The target was centromere protein X from the fungus Microbotryum, possibly a single domain of the protein. The site was largely helical, with adjoining loops, and the starting binder was a three-helix minibinder of 87 residues.

Target sequence: MAIDSEHSPQFKEALIREIFLLQLSNKTKVNDASIALSSQYLRLLTTEAIHRAAEVAEKERALLSPEERRGPALLEVSHLEKVLSGLLLDL

Starting binder: SESIREDIKNMKELLKALAAEAGLSDDEVEFLKNAESMAKSAFRLLGKFFAAEKRGEERPEGFSKREEKIGRELLKNFKEKMKDVLS

Predicted starting complex, target first:
Amino acid sequence: MAIDSEHSPQFKEALIREIFLLQLSNKTKVNDASIALSSQYLRLLTTEAIHRAAEVAEKERALLSPEERRGPALLEVSHLEKVLSGLLLDL
Amino acid sequence: SESIREDIKNMKELLKALAAEAGLSDDEVEFLKNAESMAKSAFRLLGKFFAAEKRGEERPEGFSKREEKIGRELLKNFKEKMKDVLS
Repeated sequence: MAIDSEHSPQFKEALIREIFLLQLSNKTKVNDASIALSSQYLRLLTTEAIHRAAEVAEKERALLSPEERRGPALLEVSHLEKVLSGLLLDL
Repeated sequence: SESIREDIKNMKELLKALAAEAGLSDDEVEFLKNAESMAKSAFRLLGKFFAAEKRGEERPEGFSKREEKIGRELLKNFKEKMKDVLS
């Protein structure tokens, strides 16, 4: 259980490069230091997005009847969707 | 989550401090713009893929093959991270 509890997957550098290619036009160079820092930045932002989404999921769970509140809140894709716009504004 | 929010703020302030120290090259300024733009692009794409999954679509309409590959990998990484963060 705990073996991977502190291990956070790094985004692959190839994925980060592909995302840059979607954004960048023809003349912008992206060096390796930019890729590494961007990977770390995206990892931090992803973790914050998950925590914000968990807060939304718990808020919604608290509105359920006692019979419907079984176990901890389940974090779903819809919860992340609700927090993404606010996260992007905070960038 | 509070320590993570602080880490994000510290990273943003590091980026701003690098930009504010006179003598940054054009490449260094572009690096700061690229990192922020990359993050916004990634989250916009992730949001579109989340919306498509919510509608039950395996192949979301309106995405190029490259965007689909990126969006699927982003969604996979987010689901894995959610399990790690909340377990």

All structures and outcomes described here were computed rather than measured. Each mutant was built on, and compared with, the best design up to that point, called the baseline.

## F50L/R66K

F50L/R66K left predicted binding about the same. Binder L50 still lay against target V77 and L80 and also reached E81. The lysine kept the salt bridge to target E18 but lost the arginine's packing on L22. Both mutations preserved the general chemistry, and neither was kept.

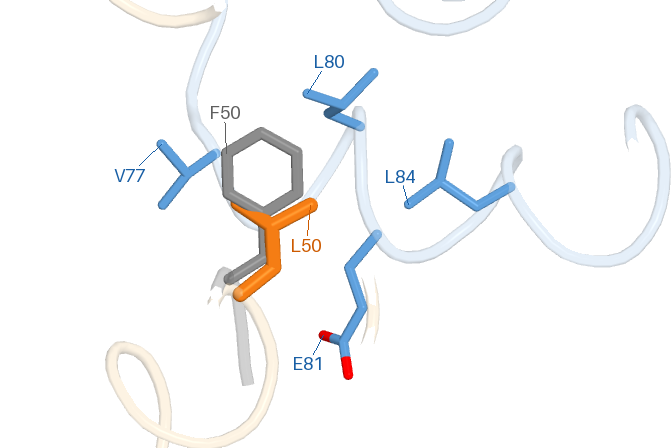
F50L beside target V77, L80, E81 and L84, with the old side chain in gray, the new in orange and target residues in blue. Each close-up shows one of several predicted models, with close polar atoms joined by dashes; the text counts only contacts that most of the models share.

## R44N

R44N had no appreciable predicted effect and was set aside. The arginine had only grazed target L88, and the asparagine found no stable partner, suggesting a peripheral position.

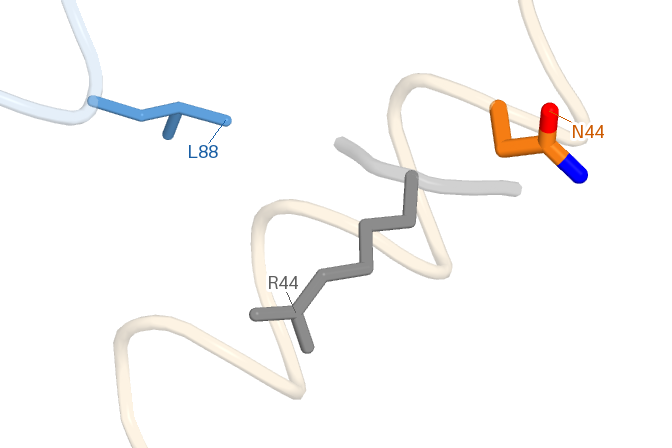
R44N with target L88.

## N77Q/K81I

N77Q/K81I was predicted to bind far more tightly and became the baseline. On the binder's third helix, K81 had rested on target T46 and I50, close to the like charge of R43. Isoleucine removed that charge and packed on target P9 and F11 instead. The longer Q77 kept the contact with target F11, added K12 and L15, and hydrogen-bonded to the K12 backbone. Relief of repulsion and better coverage of this loop may both have contributed.

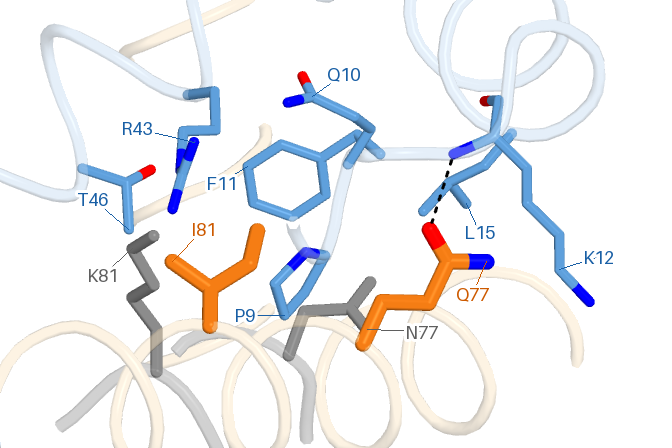
N77Q/K81I among target P9, F11, K12, L15, R43 and T46.

## D27E/L32I

Predicted binding was essentially unchanged by D27E/L32I, which was not retained. The acidic side chain merely brushed a target loop, at K27 and T28 before and K29 after. Neither residue at binder position 32 made a steady contact.

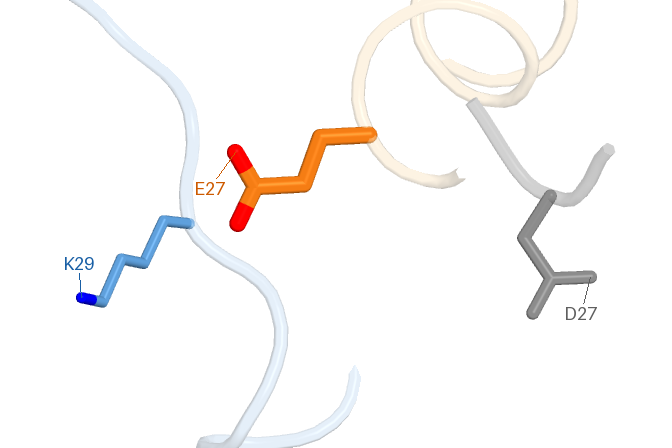
D27E near target K29, with the old binder laid onto the new pose.

## L15F/L18Y

For L15F/L18Y, the predicted effect was neutral, and the baseline stood. Binder F15 covered target L37 and Y41 as leucine had, while Y18 exchanged packing on target S34 for hydrogen bonds to N31 and S34. Larger, aromatic side chains brought no evident advantage on this part of the first helix.

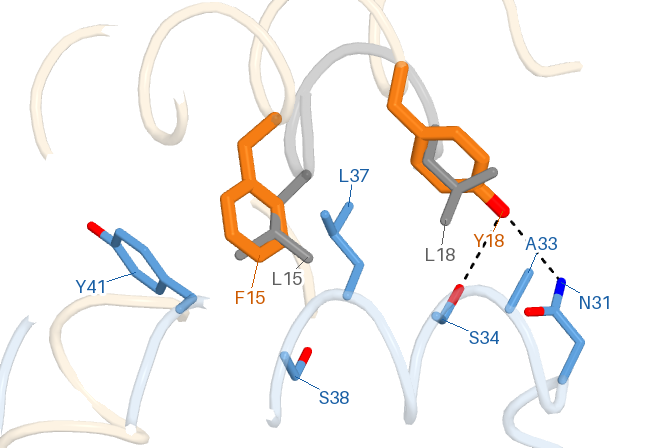
L15F/L18Y facing target N31, S34, L37 and Y41.

## D84E

D84E was predicted to bind about as well as the baseline and was dropped. Glutamate remained against target P9 but lost the aspartate's salt bridge to R43, so that ion pair appeared dispensable.

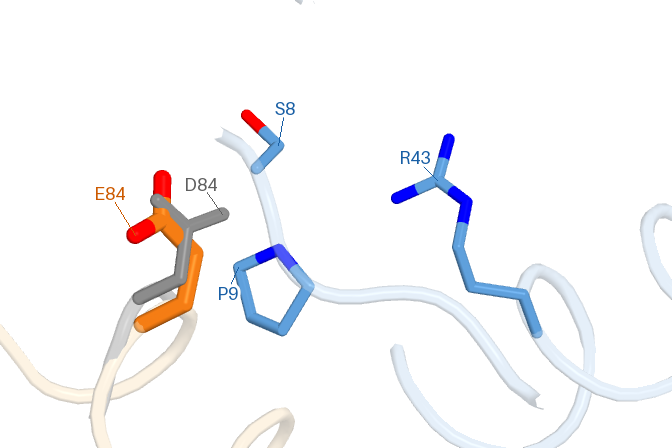
D84E near target S8, P9 and R43.

## M11R/L74K

M11R/L74K was predicted to bind far worse and was discarded. Binder M11 had packed on target L37, Q40, Y41 and L44, and binder L74 on target F11, L15 and I19. The mutant could not be placed reliably on the target, so its contacts were unknown. Putting charges into these largely nonpolar patches was the likely cause, although either mutation might have sufficed.

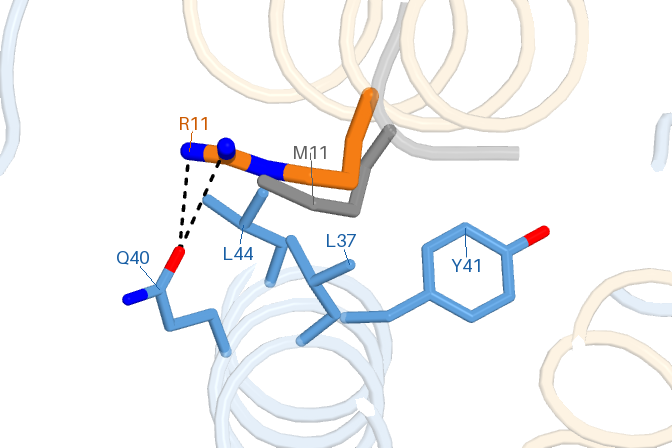
M11R with target L37, Q40, Y41 and L44.

## L18V/Q77V

L18V/Q77V made little difference to predicted binding and was not adopted. Binder position 18 shifted its contact from target S34 to L37. Binder V77 packed on target Q10 and F11, giving up K12, L15 and the backbone hydrogen bond. That bond therefore seemed inessential, which hinted that I81 mattered more in the earlier gain.

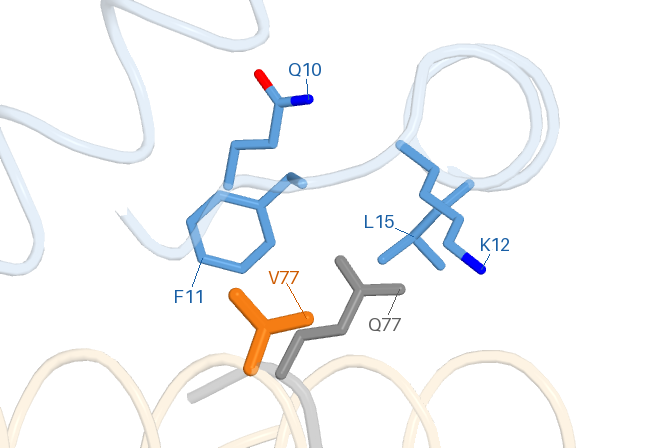
Q77V beside target Q10, F11, K12 and L15.

## F31Q

With F31Q, predicted binding stayed level, as did the baseline. The phenylalanine had packed on target F20, V30 and S34, which glutamine only skimmed. Binder L32 picked up S34, but the contacts did not clearly explain why losing the ring cost so little.

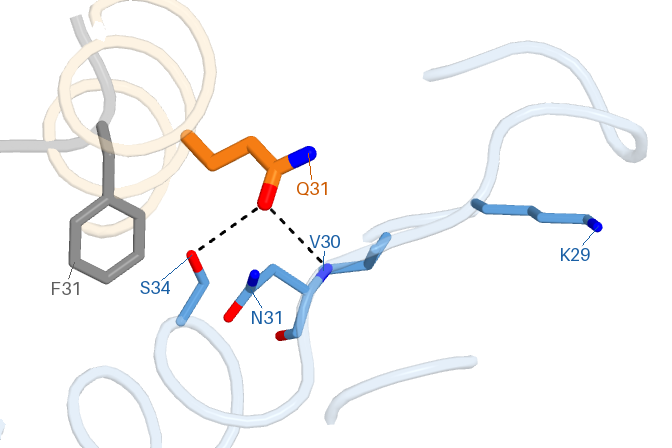
F31Q near target K29, V30, N31 and S34, with the old binder laid onto the new pose.

## A39P/G47M

The predicted effect of A39P/G47M was positive, and both mutations were carried forward. On the binder's second helix, A39 had scarcely reached target L42 and L45, whereas proline packed on Y41 and L45. Methionine replaced a glycine that hardly met target V77, and extended across V77, L80, E81 and L84. Both plausibly filled vacant space with nonpolar atoms.

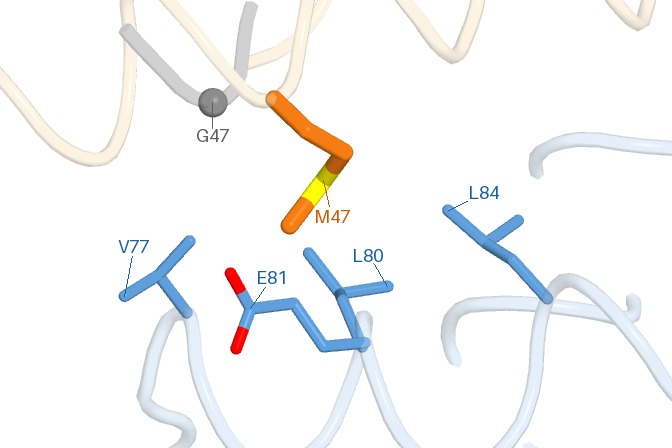
G47M against target V77, L80, E81 and L84.

## L45M/F78G

L45M/F78G was predicted to bind much like the baseline and was not kept. Binder position 45 went from a marginal contact with target L22 to no steady one. Glycine at position 78 gave up the ring's packing on target T46, I50 and L80. Contacts on the binder's first helix also shifted, but did not account for this tolerance.

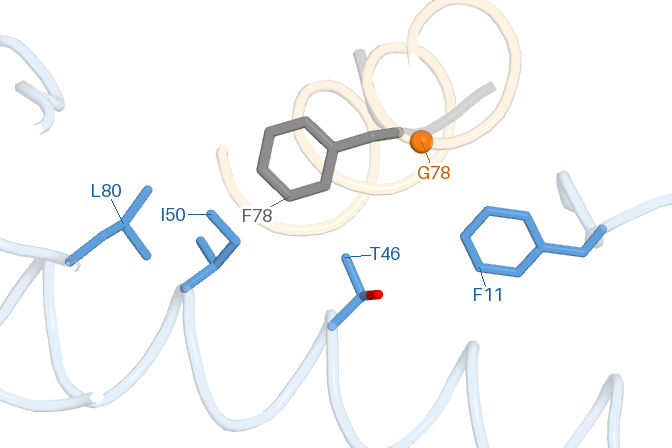
F78G with target F11, T46, I50 and L80.

## E30A/A51E

No clear change in predicted binding followed E30A/A51E, and it was set aside. Alanine loosened the contact with target L24. Binder position 51, formerly just grazing target V77, now placed a negative charge near E81, perhaps tolerated because it lay at the edge of the interface.

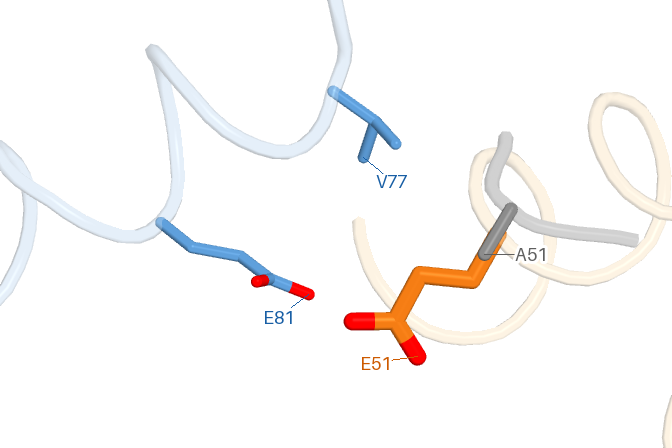
A51E near target V77 and E81.

## M11V

M11V was predicted to bind more tightly and became the new baseline. Valine packed on target L37 and Y41, just as methionine had. Elsewhere, binder R5 gained contact with target L91, and binder P39 with target L42. The compact side chain may have let the helices settle more closely while keeping the patch nonpolar.

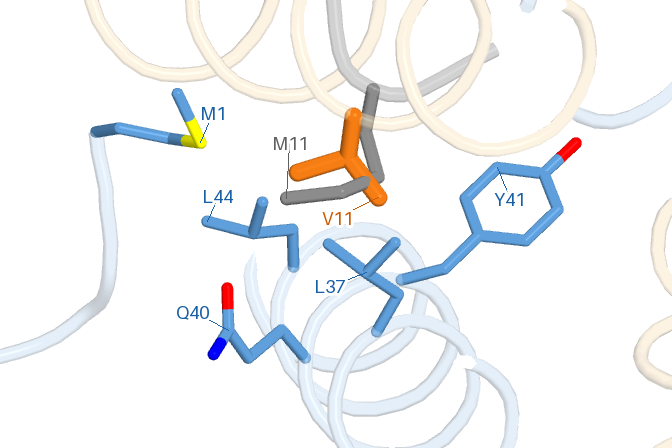
M11V with target L37, Q40, Y41 and L44.

## D7A/I81A

The predicted effect of D7A/I81A was strongly negative, and the mutant was discarded. Binder A7 kept the aspartate's contact with target L44. Binder I81, however, had packed on target P9, Q10, F11 and R43, whereas alanine only brushed P9, T46 and I50. The lost isoleucine was the likelier cause, though it was not tested alone.

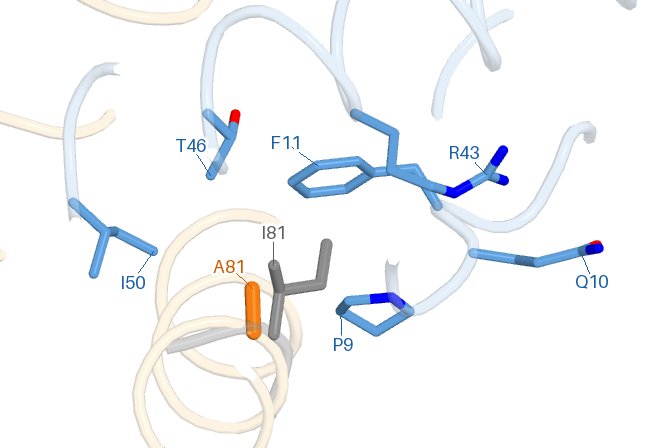
I81A among target P9, Q10, F11, R43, T46 and I50.

## P39F/F43W

P39F/F43W was predicted to bind much more weakly and was not retained. Binder F39 left target Y41 and L42's neighbouring contact, L45, remained covered along with L42 itself, while the ring reached L84 and L88, both previously partners of binder F43. Tryptophan at position 43 kept target T46 and L84 but traded L42, L45 and L88 for A49 and L80. The enlarged side chains, a helical turn apart, probably crowded the centre of the interface.

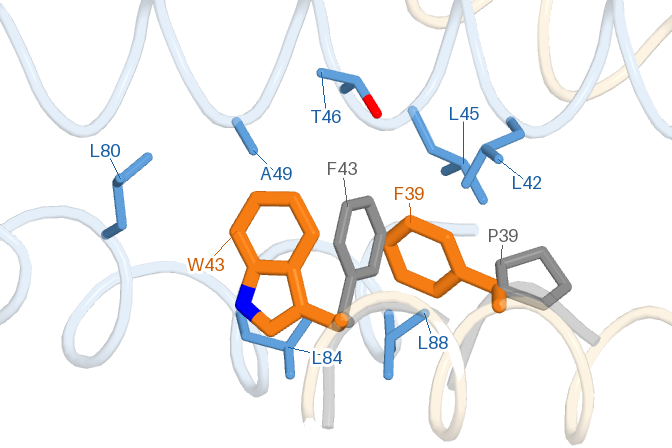
P39F/F43W among target L42, L45, T46, A49, L80, L84 and L88.

## P39S

P39S was predicted to bind worse, leaving the baseline in place. Proline had packed on target Y41, L42 and L45, which serine hardly reached, and binder V11 and L15 lost contact with target L37 and Y41, respectively. A small polar residue apparently suited this hydrophobic patch poorly.

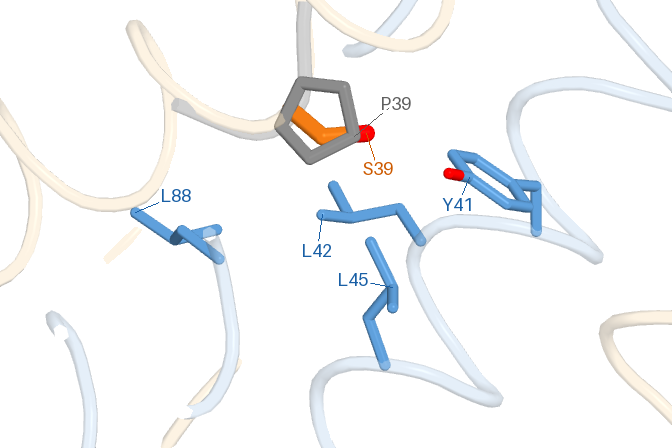
P39S beside target Y41, L42, L45 and L88.

## The resulting design

The best design carried M11V, A39P, G47M, N77Q and K81I. Its interface was modelled with confidence, and it was predicted to bind far more tightly than the starting binder.

Final binder: SESIREDIKNVKELLKALAAEAGLSDDEVEFLKNAESMPKSAFRLLMKFFAAEKRGEERPEGFSKREEKIGRELLKQFKEIMKDVLS

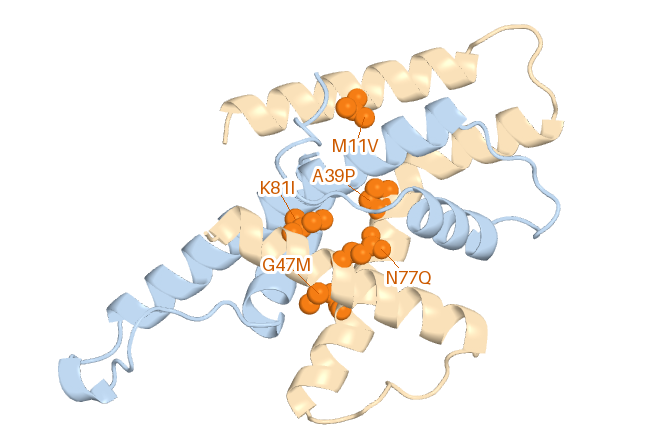
The final complex, with the target in pale blue, the binder in pale orange and side chains differing from the start as orange spheres.

Overall, the predictions favored nonpolar side chains of well-matched size. At binder position 11, valine was preferred to methionine against target L37 and Y41. At position 39, proline was preferred to serine against target Y41, L42 and L45. Paired mutations further supported isoleucine at 81 against the target's P9–F11 loop, methionine at 47 across target V77, L80 and L84, and retention of binder F43 and L74. Binder position 77 accepted glutamine or valine, and neither its hydrogen bond nor the salt bridge from binder D84 appeared necessary.

The predictions argued against introducing positive charges at binder positions 11 and 74 together, and against enlarging 39 and 43 together. They also suggested avoiding a polar residue at 39 and, at 81, either a side chain too short to pack or a positive charge beside target R43.